A phenylalanine stands out from one helix of our target, the IIA component of a lactose/cellobiose-specific phosphotransferase system from Bacillota. Nonpolar side chains lie beside its ring, and acidic ones line the edge of the patch.

The target sequence is: MDVYEISFELILHAGDAKSKCLMAIESAREEEFEESEQYMAEATESMKLAHKCQMDLIQSEAKGEKVEITVLLVHAQDHLAMALSALDHAKELIEMHKKFFELSNQVKQLIKN

We start from this minibinder of 92 residues: SMSKLLAVIKKLGKNPKYQGLYDLVTTLDRDAEIAERTGDEEAKEEIEIIMRKLIQFLKKKIKEMPQREELLEDLREAAKEVGLEEVLDEPN

A model of the two together, with the target as the first chain:
Amino acid sequence: MDVYEISFELILHAGDAKSKCLMAIESAREEEFEESEQYMAEATESMKLAHKCQMDLIQSEAKGEKVEITVLLVHAQDHLAMALSALDHAKELIEMHKKFFELSNQVKQLIKN
Amino acid sequence: SMSKLLAVIKKLGKNPKYQGLYDLVTTLDRDAEIAERTGDEEAKEEIEIIMRKLIQFLKKKIKEMPQREELLEDLREAAKEVGLEEVLDEPN
Repeated sequence: MDVYEISFELILHAGDAKSKCLMAIESAREEEFEESEQYMAEATESMKLAHKCQMDLIQSEAKGEKVEITVLLVHAQDHLAMALSALDHAKELIEMHKKFFELSNQVKQLIKN
Repeated sequence: SMSKLLAVIKKLGKNPKYQGLYDLVTTLDRDAEIAERTGDEEAKEEIEIIMRKLIQFLKKKIKEMPQREELLEDLREAAKEVGLEEVLDEPN
């Protein structure tokens, strides 16, 4: 197992998932809720790829293979954690944007006249 | 300075797919400067190992891309900037 290659794959996929979460939030802020949902689906797929890299590490250790713990691998774990947090927060922020959009429309109807 | 490597990674992700690797290089560039200013030869060696592996990783990813010819040339210039051009001539 090449721990550097796994670390770069973790950083790549976790970073992509986080970026997609941010794009989803921005799309929701712009009231583009279908686009926002597509970005969240893409973030989820990237997160699955990152998780596969993590599972490959766990499987290697379970087989008795010694996985070298490098500073790079620790950094890659930070990216995985940040992506998980971004996924959870994006879901909540998108819901808040949807509620704000609905409230804004209700207010517009009340003051239309 | 790793400015050309940052430029290559920025080109790889038109939607910011490669932002995680961009952030890593930013950190390595800062750490390389600190290692140079403090004379920390062990840190310099560790950073070089990571950089060698990263350049090989990017080469593999770029080879899968339609614009690989231009991007590989850009990667070679980036590797030259950090003194690691020979990494691109190594097998796999």

That phenylalanine is target F8, and the binder gathers L21 and L24 of helix 2 and I50, K53, L54 and F57 of helix 3 around it. Every structure and outcome here is a computed prediction, with no experimental measurement behind it. Each variant is built on the best design so far, the incumbent, and judged against it.

On binder helix 3, L54 rests against target F8, and K61 forms a salt bridge with target E9. Which direction does predicted binding move with L54→R and K61→E? Steeply downward, so we keep the starting design. The variant cannot be placed on the target with confidence, leaving no new contacts to read. Charge in a nonpolar patch and an acid facing an acid are both plausible costs, but we cannot separate them.

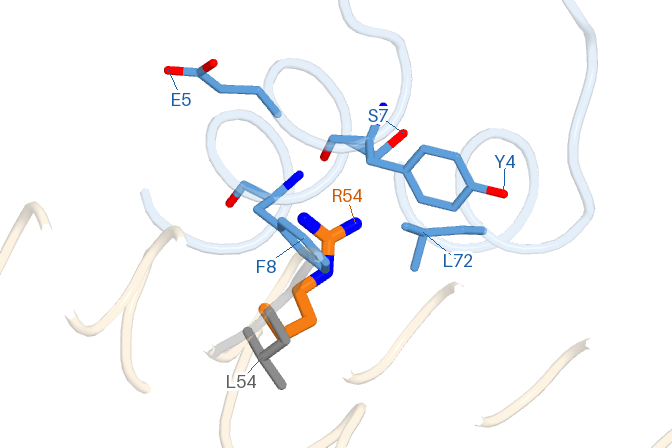
L54→R is laid onto the earlier design's pose, with the old side chain gray, the new one orange, and target Y4, E5, S7, F8 and L72 blue. These views use one predicted model apiece and draw its polar contacts as dashes; the discussion ignores those that don't recur across predictions.

Binder P16, in the loop before helix 2, touches target M23 and makes a backbone hydrogen bond to target S19. Is P16→G an upgrade? Yes, a predicted upgrade, and it becomes the incumbent. Glycine keeps the hydrogen bond but gives up M23. Binder N15 now meets target K20, while binder K17 leaves target L12. A more flexible backbone may let the loop settle better.

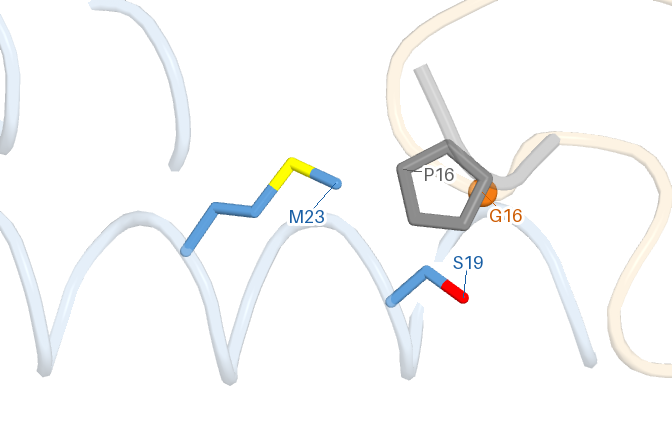
P16→G is shown with target S19 and M23.

T27, on binder helix 2, has no lasting contact with the target. If we introduce T27→K, should we expect the binder to improve? Yes, improvement is expected, and we carry K27 forward. The longer side chain just grazes target H75. Lysine also suits a helix better than threonine does, which may matter as much as so light a touch.

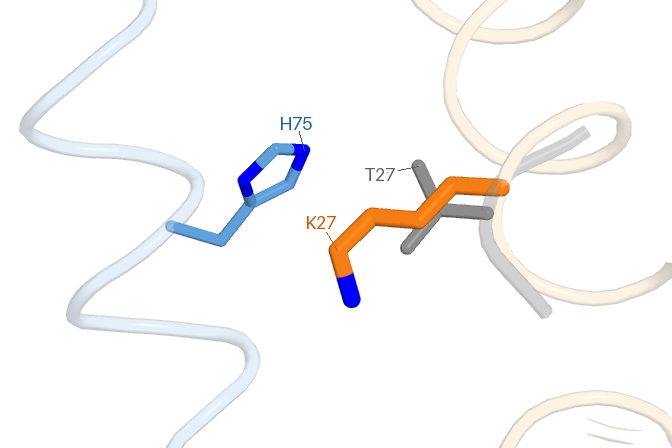
T27→K is shown with target H75.

G20 of binder helix 2 brushes target I11, G15 and H79. Would the G20→Q variant be predicted to bind less well than the incumbent? Yes, far less well, and glycine stays. Glutamine presses on target G15 and H79, but binder N15, L21 and F57 lose target K20, F8 and E5, respectively. The helix probably lies so close to the target here that a side chain disturbs its seating.

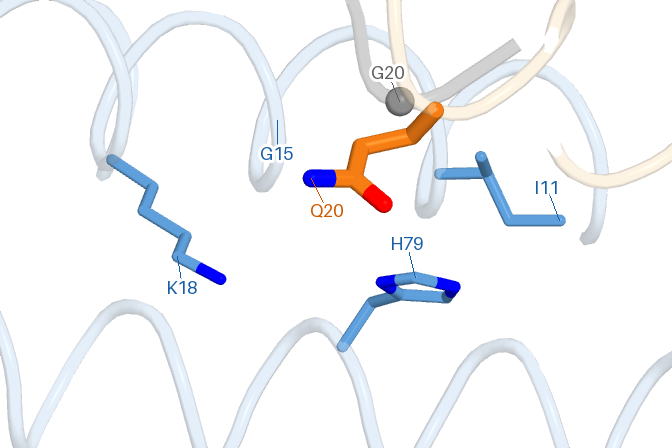
G20→Q is shown with target I11, G15, K18 and H79.

The backbone of binder G16 bonds to target S19, while L24 on helix 2 lies against target F8 and L72. Which way does modelled binding move with G16→T and L24→S? Downward, and neither is kept. Threonine preserves the backbone bond, and serine hydrogen-bonds to target H75 and H79 in place of leucine's contacts. Those bonds may not repay the lost nonpolar packing. However, binder N15 also loses target K20 and M23, so the loop mutation could share the blame.

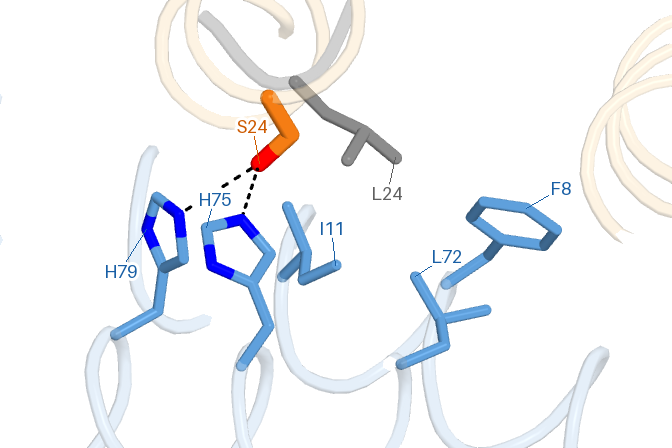
L24→S is shown with target F8, I11, L72, H75 and H79.

In helix 2, binder G20 skims target I11, G15 and H79, and its neighbour L21 covers target F8, I11 and L12. Is G20→P with L21→F an upgrade? No, a predicted downgrade, and the incumbent stands. Phenylalanine keeps leucine's partners, and proline sits firmly against glycine's. Binder K17, F57 and K61 gain target L12, but binder G16 loses its bond to target S19, and binder L24 leaves F8. The added bulk seems to shift the binder.

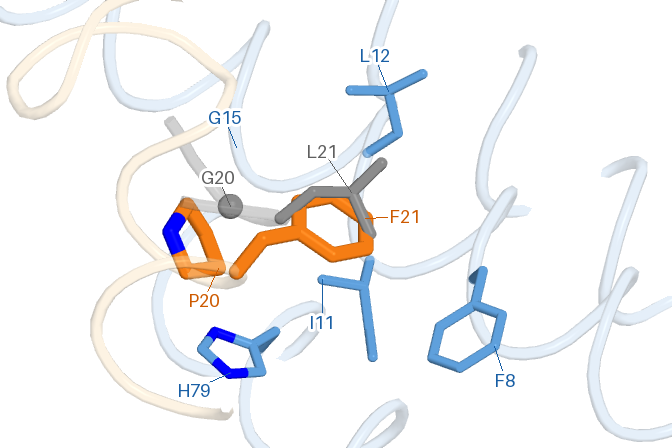
G20→P and L21→F are shown with target F8, I11, L12, G15 and H79.

Now change only the glycine, with its faint contacts to target I11, G15 and H79. Should we expect G20→P alone to improve the binder? No, expect a large decline, so we retain G20. Proline again meets those residues, and the loop again loses its bond to target S19. As with glutamine, crowding is the likely cause. The pair fares less badly, suggesting that L21→F cushions the proline, though we do not know its effect alongside glycine.

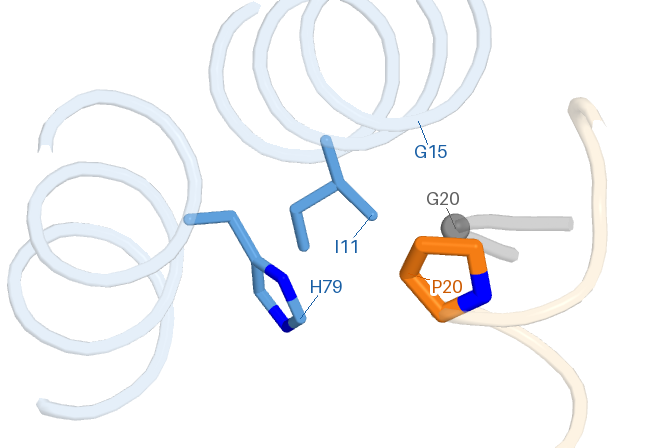
G20→P is shown with target I11, G15 and H79.

Binder L24 touches target F8 and L72, and binder K61 pairs with target E9. Would a variant with L24→F and K61→E be expected to bind less well than the incumbent? Yes, much less well, and we drop both. The ring adds target I11 and H75 to leucine's contacts, yet binder L21 and I50 come off F8. Meanwhile, E61 puts a negative charge near E9. Crowding, repulsion or both could be responsible.

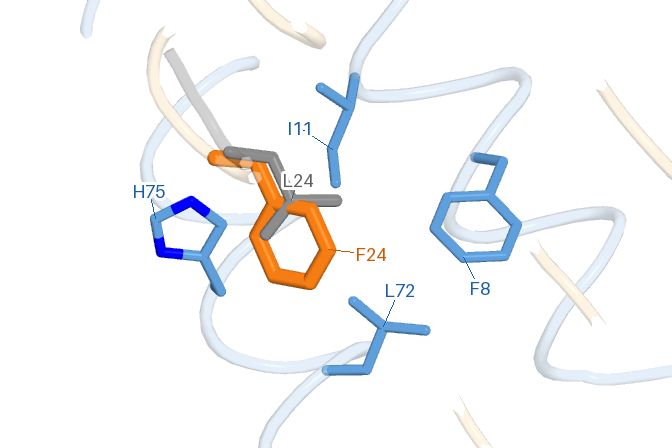
L24→F is shown with target F8, I11, L72 and H75.

T26 sits on binder helix 2 without a steady partner on the target. Which direction does computed binding move with T26→E? Nowhere; it stays about flat, and the incumbent is unchanged. Glutamate finds no partner either, so the position presumably tolerates charge because it lies outside the interface.

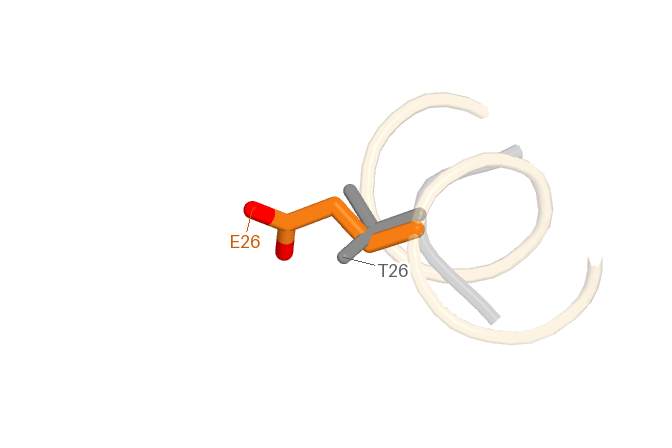
T26→E is shown, with no target residue close enough to draw.

K60 on binder helix 3 makes a salt bridge to target E5. Is K60→G an upgrade? No, the prediction is more of a sidegrade, and lysine stays. Glycine has no stable contact with the target, so the bridge disappears at little apparent cost. Salt bridges at the rim of an interface often contribute little because water competes for both charges, and that may apply here.

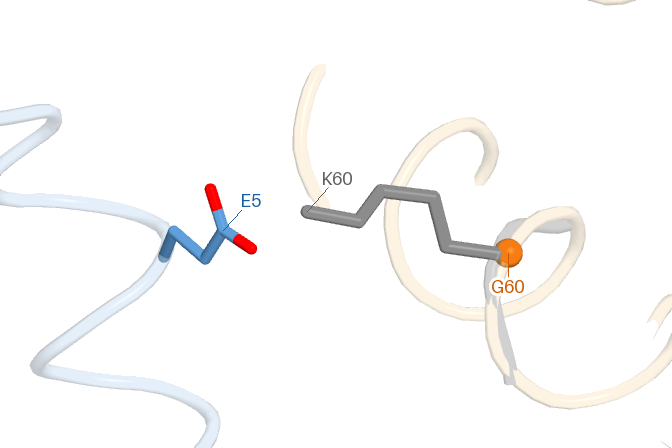
K60→G is shown with target E5.

Binder I50, also on helix 3, leans on target F8. If we introduce I50→V, should we expect improvement? No, expect no meaningful change; we keep isoleucine. Valine touches both F8 and target L72. It is one carbon smaller but similarly branched and nonpolar, which seems enough to do the same job.

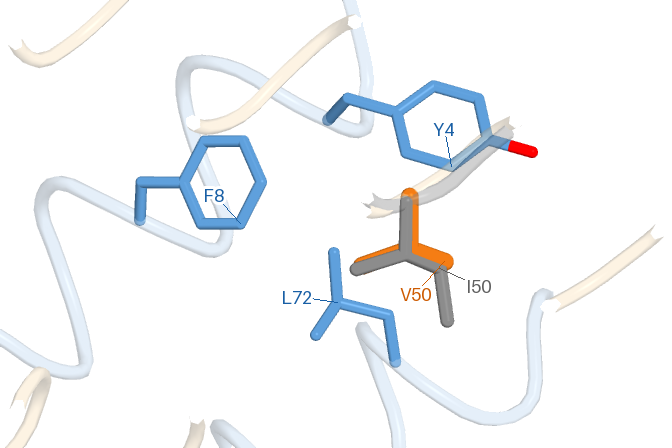
I50→V is shown with target Y4, F8 and L72.

K53 of binder helix 3 lies along target Y4 and F8 and forms a salt bridge with target D2. Would the K53→Y variant bind less well than the incumbent in the prediction? Yes, less well, so K53 remains. Tyrosine keeps both aromatic partners but loses the bridge, while binder N15 and Y18 gain backbone hydrogen bonds to target K20 and D16. Lysine probably suits this spot because it offers both a nonpolar stem and a charged tip.

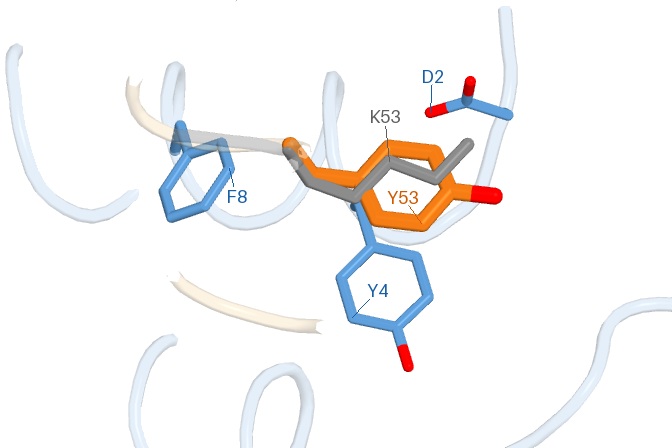
K53→Y is shown with target D2, Y4 and F8.

Binder I34 on helix 2 has no regular target contact, whereas K61 on helix 3 bridges to target E9. Which direction does predicted binding move with I34→E and K61→L? Upward, and both enter the incumbent. Neither new residue holds a steady contact. Binder N15 trades packing against target K20 for a backbone hydrogen bond, and binder L21 loses target F8 and I11. These contacts do not readily explain the gain, and neither mutation can claim it alone. The bridge to E9 does appear dispensable in this setting.

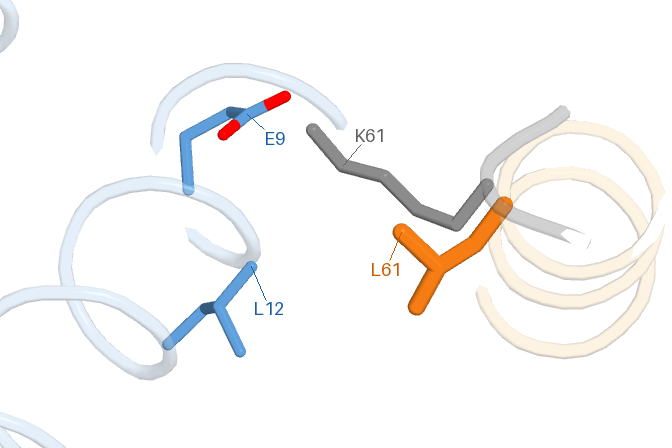
K61→L is shown with target E9 and L12.

Neither I55 nor E64, both on binder helix 3, consistently reaches the target. Is I55→F with E64→N an upgrade? No, it is computed to be a sidegrade, and we take neither forward. The replacements also stay clear of the target, which probably explains why the pair makes so little difference.

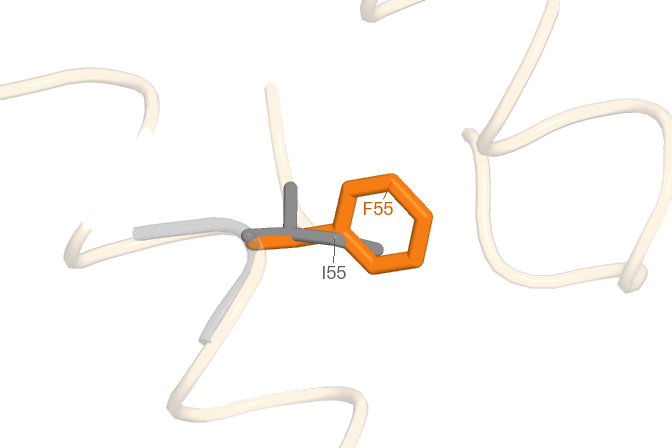
I55→F is shown, with no target residue near enough to include.

Return to binder L54, resting on target F8 from helix 3. Should we expect L54→I to improve the binder? No, expect a decline, and leucine keeps its place. Isoleucine still touches F8, but binder K27 loses target H75 and binder I50 loses target L72. The two side chains are isomers, so shape is the likely issue: branching next to the backbone may alter how the helices sit.

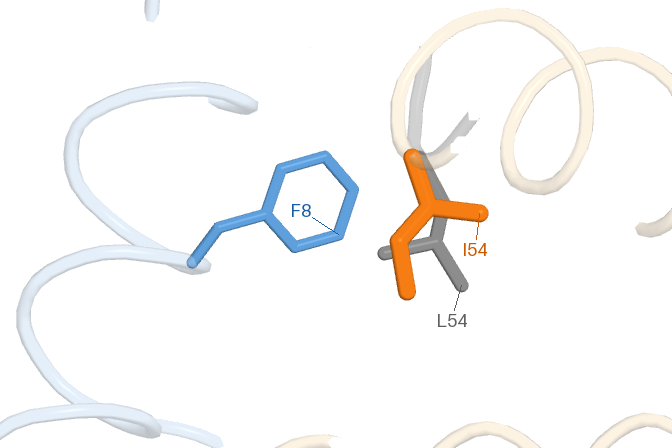
L54→I is shown with target F8.

In the binder's loop, N15 makes a backbone hydrogen bond to target K20 and touches target M23. On helix 3, K53 engages target D2, Y4 and F8. Would a variant with N15→F and K53→L be predicted to bind less well than the incumbent? Yes, far less well, and both are set aside. The new residues keep the packing but lose the hydrogen bond and the salt bridge. Binder L21 also leaves target L12, and binder I49 leaves target Y4. Losing D2 fits what we see with K53→Y, though the loop mutation may contribute too.

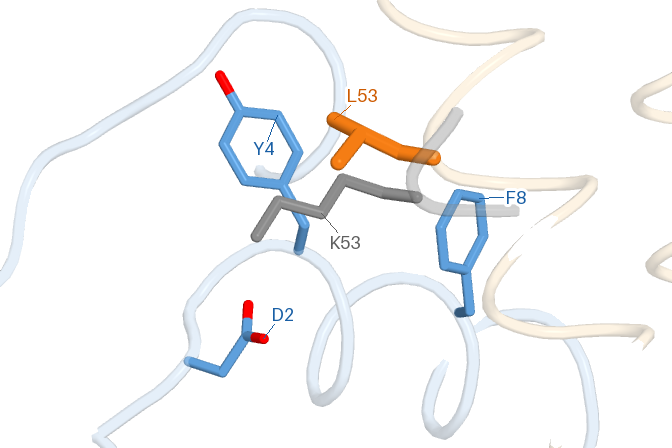
K53→L is shown with target D2, Y4 and F8.

The best design of the series therefore carries P16→G, T27→K, I34→E and K61→L. It ranks far above the start, with a confidently predicted interface.

Its sequence is: SMSKLLAVIKKLGKNGKYQGLYDLVTKLDRDAEEAERTGDEEAKEEIEIIMRKLIQFLKKLIKEMPQREELLEDLREAAKEVGLEEVLDEPN

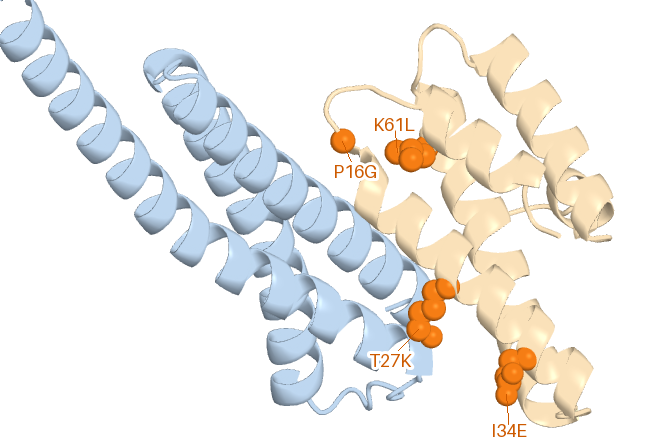
The whole final complex shows the target in pale blue and the binder in pale orange, with side chains that differ from the start as orange spheres.

What, then, does this target want from a binder? The predictions favor a nonpolar surface fitted around target F8, built from binder L24, I50, L54 and F57. Flanking it, binder I49 covers target Y4, and binder Y18 and L21 cover target L12. Binder position 50 accepts valine, whereas 54 prefers leucine even to isoleucine. Leucine is also the best-supported choice at 24, although its replacements appear only alongside other mutations.

Among the binder's charges, the predictions favor lysine at 53, where it both packs and reaches target D2. The bridge from 60 appears optional, and leucine at 61 does well together with glutamate at 34. An acid at 61, facing target E9, occurs only in pairs that fare badly and is best treated with caution.

Along the loop and helix 2, the predictions favor glycine at 16 with its backbone bond to target S19, lysine at 27 beside target H75, and glycine at 20, where both glutamine and proline are costly. They argue against adding bulk that gains local contacts while unseating the rest of the interface.